Client: My target is a glutaredoxin domain-containing protein from candidate phyla bacteria: MSKITIYSTATCGYCKMLKSYLQSKDIDYDEKHADQDQKLAEELYEKSGQLGVPFTIIEKEDGTVEKVLGFDRNKINSVLGIA

My starting binder is this nanobody: QVQLQESGGGLVQAGGSLRLSCAASERDPSIKAMGWFRQGPGKEREFAAAIFLDPFITYYADSVKGRFTISRDNDKNTVYLQMNSLKPDDTAVYYCAASFTWSLRLITRESEYQYWGQGTQVTVSS

In silico complex, binder last:
């Protein structure tokens, strides 16, 4: 089972769309609120090189790590095996 | 050209609160962040807080973290600095500034800010 982490902010429309999409597929995720915790903003910047959200990290069972910037549905589907 | 105007400074007792405002004369799409700097008596000007405008993310100097809150008015080119639990060491001229940088690491550097206000005096009495 893949571990999914989403960096988000409260006013991010695409973040809401991504969460809604994953919820519609019954896919669990952890959320890191980059606008509520300065350490999470630093973490977002260190891992992605920028401050744009949503930013999604997908850790697969085989140990591979995929990083997705924005609500890229095609890439999310490909990485998670969604048809 | 963008002009920045601070307001809300004044004299306050230690433990008190003040709210500073910074109004920008016009929108500049190159501006990615707004910040507050302060210069105390006999000190170099130092970073206090910044807010990135898209997405909305705040960043604070350790000396003010938990006491100061930077915010913005979504409908106006105005940024605020709410200062709570003020200490005599917070006495300074506070400057509003605007930056073109996206970099969280560069946002604390004066050299990264293109537009500056004239400053507003905050004096915290013991």
């Amino acid at each position: 089972m893949s571990k999914i982490t989403i960096y988000s902010t409260a006013t991010c429309g695409y973040c809401k769309m991504l969460k809604s999409y994953l919820q519609s597929k019954d896919i669990d995720y952890d959320e890191k609120h980059a606008d509520q915790d300065q350490k999470l903003a630093e973490e977002l910047y260190e891992k992605s090189g920028q401050l744009g959200v949503p930013f999604t990290i997908i850790e697969k069972e085989d140990g591979t790590v995929e990083k997705v910037l924005g609500f890229d549905r095609n890439k999310i589907n490909s990485v998670l095996g969604i048809a | 050209q963008v002009q920045l105007q601070e307001s809300g400074g004044g004299l306050v007792q230690a433990g008190g609160s003040l709210r500073l405002s910074c109004a920008a004369s016009e929108r500049d799409p190159s501006i990615k962040a707004m910040g507050w700097f302060r210069q105390g008596p006999g000190k170099e000007r130092e970073f206090a807080a910044a807010i990135f405008l898209d997405p909305f993310i705040t960043y604070y100097a350790d000396s003010v973290k938990g006491r100061f809150t930077i915010s913005r008015d979504n409908d106006k080119n105005t940024v605020y600095l709410q200062m709570n639990s003020l200490k005599p060491d917070d006495t300074a001229v506070y400057y509003c500034a605007a930056s073109f940088t996206w970099s969280l690491r560069l946002i604390t550097r004066e050299s990264e800010y293109q537009y500056w206000g004239q400053g507003t005096q905050v004096t915290v009495s013991s």

Where do they meet?

Consultant: The target offers helical residues Q38, A41, E42 and Y45, beside loop residues including T9, D35, L51, G52 and V53. Numbered sequentially along the chain, the nanobody's CDR2 sets F52, P55 and I57 against target L51, and Y59 against Q38 and E42. In CDR3, S103, L104 and R105 gather around target Y45, while framework Y60 and K65 reach target Q38. Every structure and outcome here is computed, with no experimental confirmation.

Client: Is S to Y at position 103 predicted to enhance binding?

Consultant: No, it reduces predicted binding. The serine hydrogen-bonds to target Y45, whereas the variant has no reliable placement. A bulky ring may crowd this spot, so the serine stays.

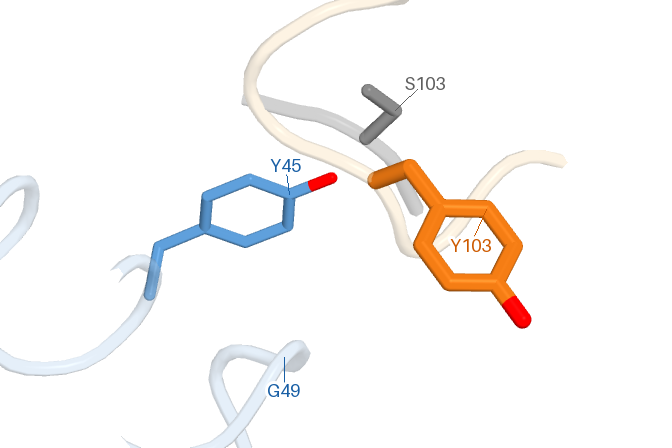
S to Y at position 103 near target Y45 and G49, with the old side chain gray, the new one orange and target residues blue. Here and below, any dashes link polar atoms that lie close in one sampled model; a bond that most other predictions lack is treated as absent in the text.

Client: Would Y to S at position 59, with L to H at position 104, be expected to raise or lower binding?

Consultant: Lower it, most likely by a lot. Binder Y59 lies against target Q38 and E42, hydrogen-bonding to the latter, and binder L104 meets E42, Y45 and L51. No convincing complex emerges without them. Lost aromatic or nonpolar packing could explain it, but neither replacement can be singled out.

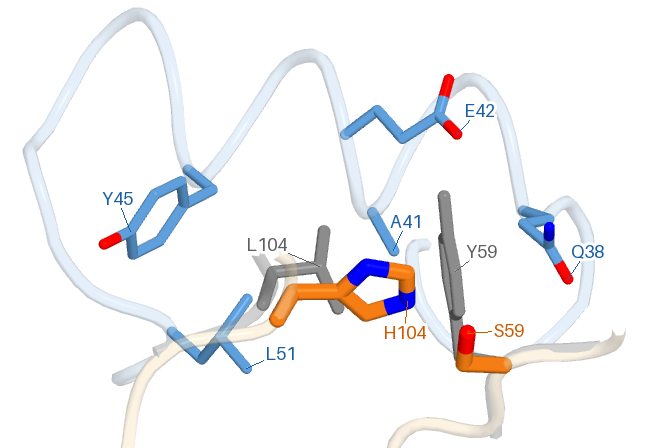
Y to S at position 59 and L to H at position 104, overlaid on the earlier pose, with target Q38, A41, E42, Y45 and L51.

Client: Tell me whether F to K at position 52 raises, lowers or preserves predicted binding.

Consultant: It lowers it sharply. The phenylalanine rests on target L51, and with lysine the binder's position becomes uncertain. A charged group probably makes a poor partner for that greasy side chain.

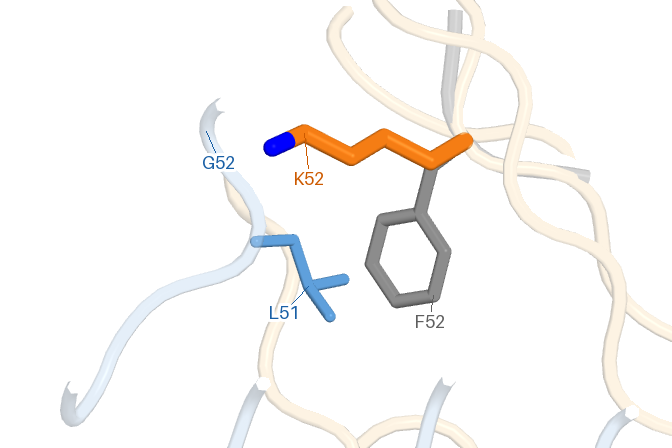
F to K at position 52, overlaid on the earlier pose, with target L51 and G52.

Client: Does F to S at position 52 make a better predicted binder?

Consultant: No, a far worse one, with no dependable pose. Serine is uncharged, so the problem it shares with lysine seems to be losing the ring that covers target L51.

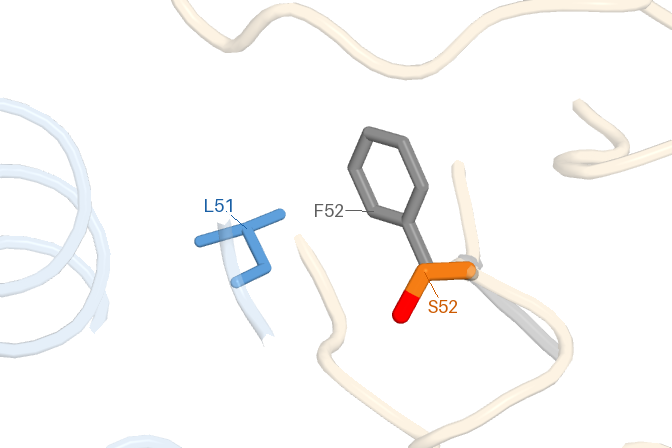
F to S at position 52, beside target L51.

Client: Following Y to E at position 59 and L to Y at position 104, how does the variant compare with the best design so far?

Consultant: It is predicted to bind far worse, and its contacts are unclear. Glutamate may repel target E42, where the tyrosine makes a hydrogen bond, and a ring may not fit the leucine's place by target Y45 and L51. Either could be responsible.

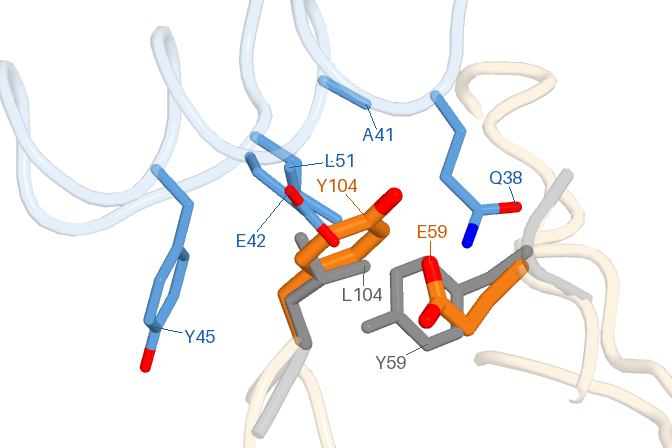
Y to E at position 59 and L to Y at position 104, overlaid on the earlier pose, with target Q38, A41, E42, Y45 and L51.

Client: What does S to W at position 103 do to predicted affinity?

Consultant: It greatly reduces it, so the starting design still leads. The hydroxyl that bonds to target Y45 is gone, and the binder cannot be placed with confidence. Together with tyrosine, this suggests that large rings fit badly here.

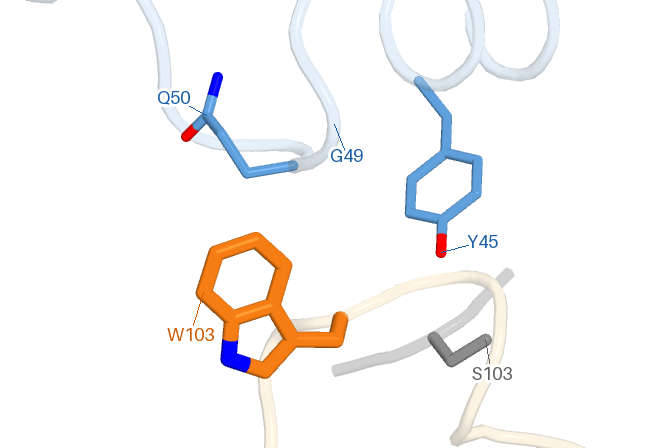
S to W at position 103, with target Y45, G49 and Q50.

Client: Does F to I at position 56, with S to D at position 103, enhance modelled binding?

Consultant: Yes, it does, and both carry forward. Aspartate keeps the hydrogen bond to target Y45 and adds packing against it, plausibly because a compact carboxylate suits a tyrosine hydroxyl. At position 56, phenylalanine grazes target T9, T11 and D35, and isoleucine only T9 and D35. The credit cannot be divided between the replacements.

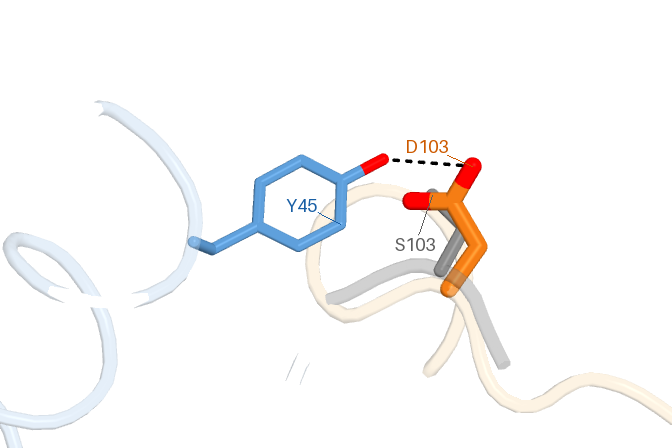
S to D at position 103, beside target Y45.

Client: Relative to that design, would I to G at position 56 be expected to raise or lower binding?

Consultant: Lower it, most likely. Isoleucine only brushes target T9 and D35, so contacts hardly explain why glycine leaves the pose in doubt. It may make CDR2 too flexible.

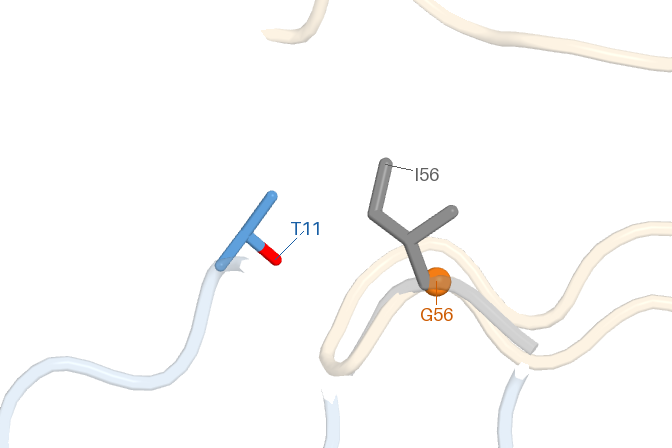
I to G at position 56, near target T11.

Client: Does I to K at position 56 raise, lower or preserve predicted binding?

Consultant: It lowers it, so isoleucine stays. Lysine makes the same faint contacts with target T9 and D35, but binder L104 loses its packing against target L51. The effect may therefore be indirect, through a shift in how the nanobody sits.

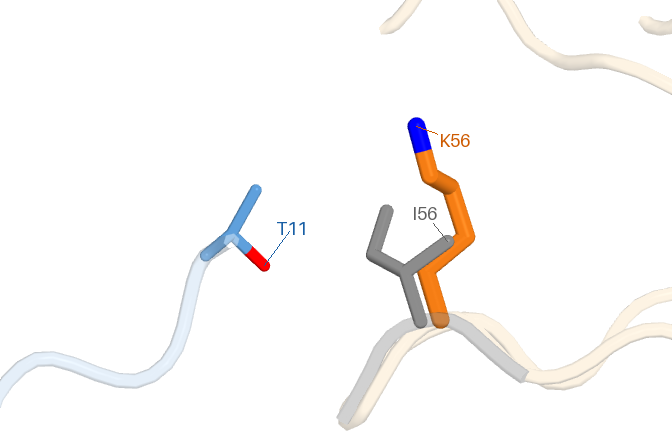
I to K at position 56, near target T11.

Client: Is P to L at position 55 expected to make a better binder?

Consultant: No, a much worse one. Proline nestles against target L51 and V53, while leucine gives no trustworthy arrangement. Both are nonpolar, so proline's compact shape or backbone constraint probably matters.

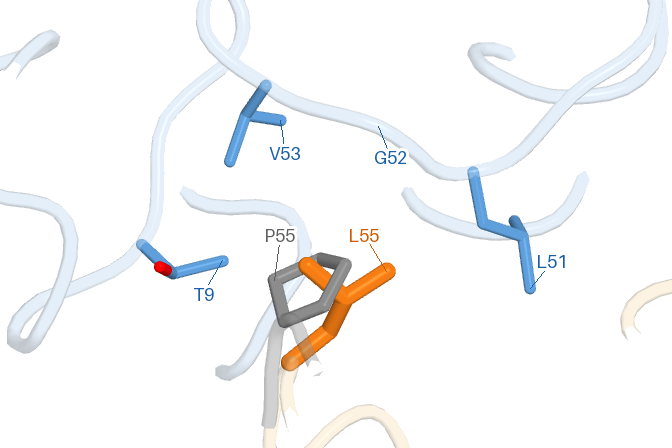
P to L at position 55, with target T9, L51, G52 and V53.

Client: After W to S at position 102 and L to F at position 104, how does the binder compare?

Consultant: It is predicted to bind worse than the best design so far. Position 102 trades packing on target Q50 for light touches on Y45 and L51. Phenylalanine keeps the leucine's partners and adds target A41, but binder Y59 loses its hydrogen bond and packing with target E42. The larger ring may displace it, though neither replacement is isolated.

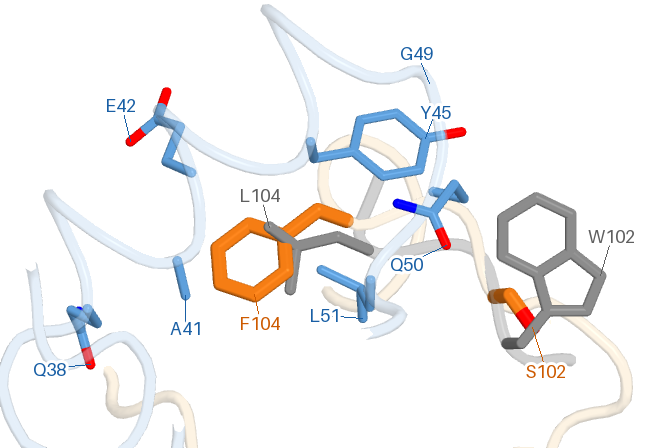
W to S at position 102 and L to F at position 104, with target residues including A41, E42, Y45, Q50 and L51.

Client: What does W to A at position 102 do to computed affinity?

Consultant: It raises it, and alanine is kept. Tryptophan leans on target Q50, whereas alanine just skims target L51, so the contacts do not explain the gain. Less bulk might let CDR3 settle more comfortably.

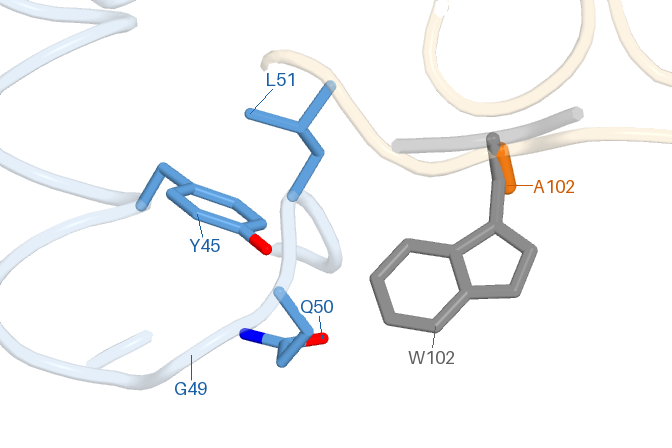
W to A at position 102, with target Y45, G49, Q50 and L51.

Client: Is D to P at position 103 predicted to enhance binding?

Consultant: No, predicted binding falls steeply, with no clear docking position. Aspartate both hydrogen-bonds to and presses against target Y45. Proline's side chain cannot make that bond and may also distort CDR3.

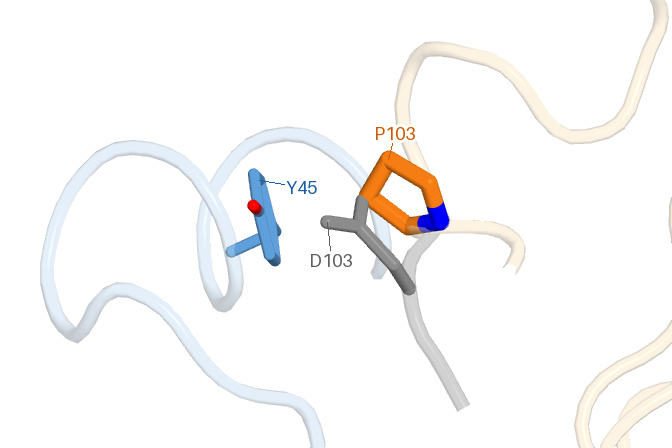
D to P at position 103, beside target Y45.

Client: Would R to K at position 105 be expected to raise or lower binding?

Consultant: Neither; predicted binding is about unchanged, and arginine stays. Lysine keeps the packing against target Y45 but lacks the hydrogen bond that arginine now makes to it, suggesting that this bond adds little.

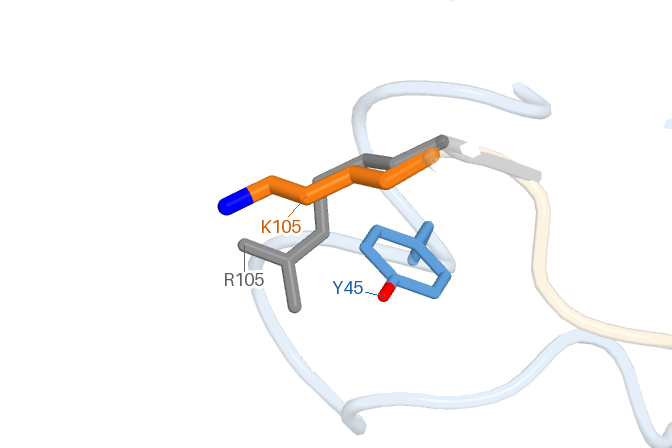
R to K at position 105, beside target Y45.

Client: Tell me whether R to G at position 105 raises, lowers or preserves modelled binding.

Consultant: It lowers it severely, leaving the complex ill-defined. Unlike arginine and lysine, glycine has no long chain to lay against target Y45. Lost positive charge or a looser backbone could also contribute.

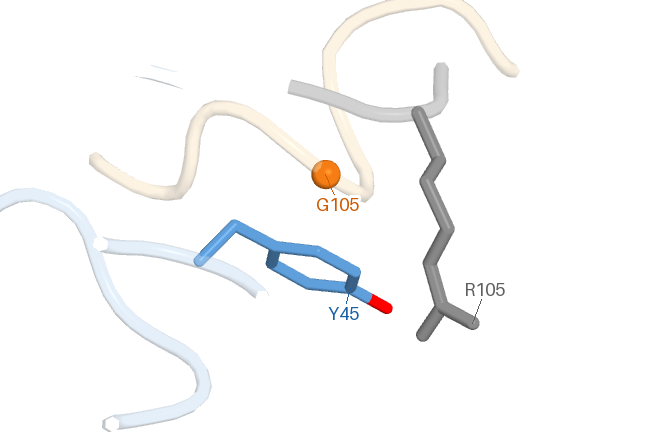
R to G at position 105, beside target Y45.

Client: Does P to K at position 55 make a better predicted binder?

Consultant: No, a far worse one. In the best design so far, proline contacts target T9, L51 and V53, while lysine retains only V53. As with leucine, a longer, more flexible residue seems unable to reproduce proline's fit.

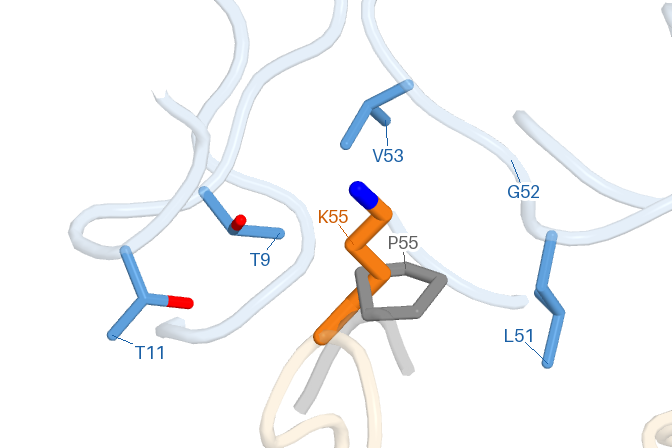
P to K at position 55, with target T9, T11, L51, G52 and V53.

Client: Following T to P at position 58, how does the variant compare?

Consultant: It is predicted to bind better and becomes the best design so far. Threonine scarcely reaches target D35 and Q38, whereas proline sits against D35. Its ring may also steady CDR2 between binder I57 and Y59.

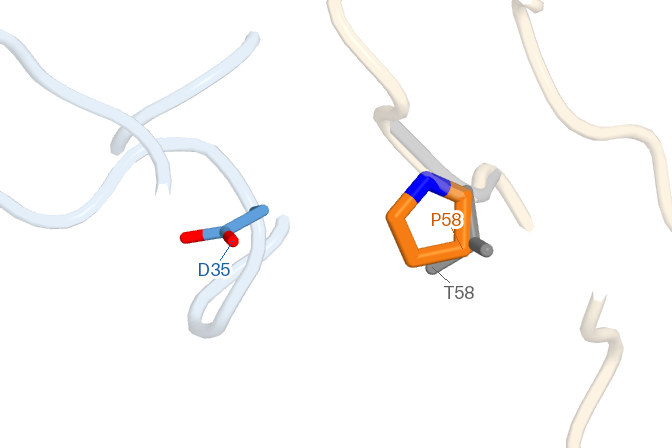
T to P at position 58, beside target D35.

Client: What does P to T at position 58, with A to S at position 102, do to predicted affinity?

Consultant: It reduces it, so neither is kept. Position 58 returns from packing on target D35 to glancing contacts with D35 and Q38, while serine, like alanine, only grazes target L51. Losing proline probably contributes, given its benefit alone; serine's share is unclear.

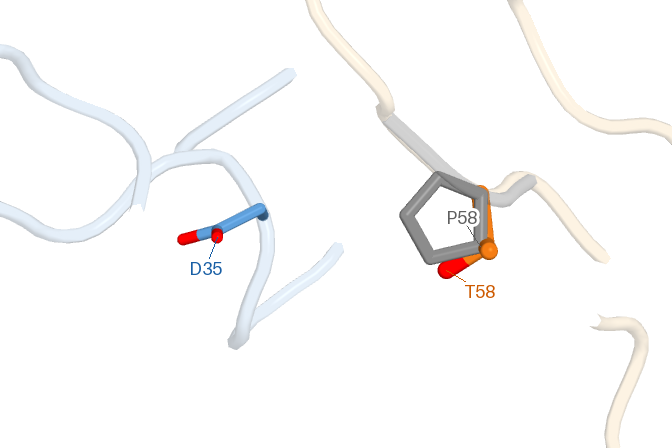
P to T at position 58, beside target D35.

Client: Which design ranks best overall?

Consultant: It combines F to I at position 56, T to P at position 58, W to A at position 102 and S to D at position 103. It has a confidently modelled interface and is predicted to bind far better than the start: QVQLQESGGGLVQAGGSLRLSCAASERDPSIKAMGWFRQGPGKEREFAAAIFLDPIIPYYADSVKGRFTISRDNDKNTVYLQMNSLKPDDTAVYYCAASFTADLRLITRESEYQYWGQGTQVTVSS

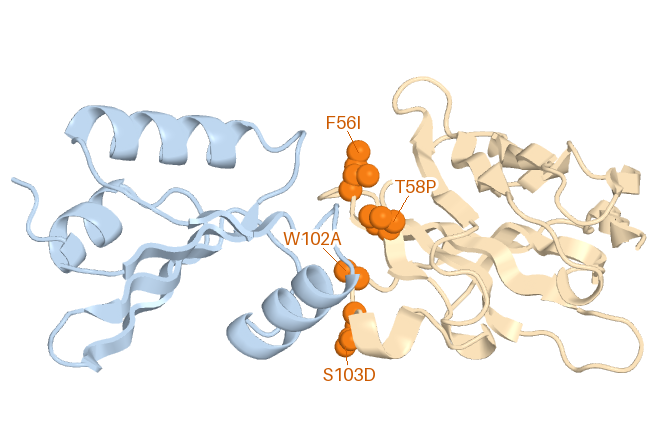
The final complex, with the target pale blue, the binder pale orange and side chains that differ from the start as orange spheres.

Client: What does this target want from a binder?

Consultant: The predictions favor nonpolar cover around target L51, from an aromatic F52, a compact P55 and I57, although I57 is never varied. They also favor binder P58 against target D35. Along the helix, they favor keeping binder Y59 on target Q38 and E42, and L104 on E42, Y45 and L51, though that evidence comes from paired replacements. Target Y45 appears best served by a small hydrogen-bonding residue at binder position 103 and a long arginine or lysine at 105. At the binder's lightly touching edges, isoleucine suits 56 and alanine suits 102.

The predictions argue against lysine or serine at 52, longer chains at 55, glycine or lysine at 56, large rings or proline at 103, and glycine at 105.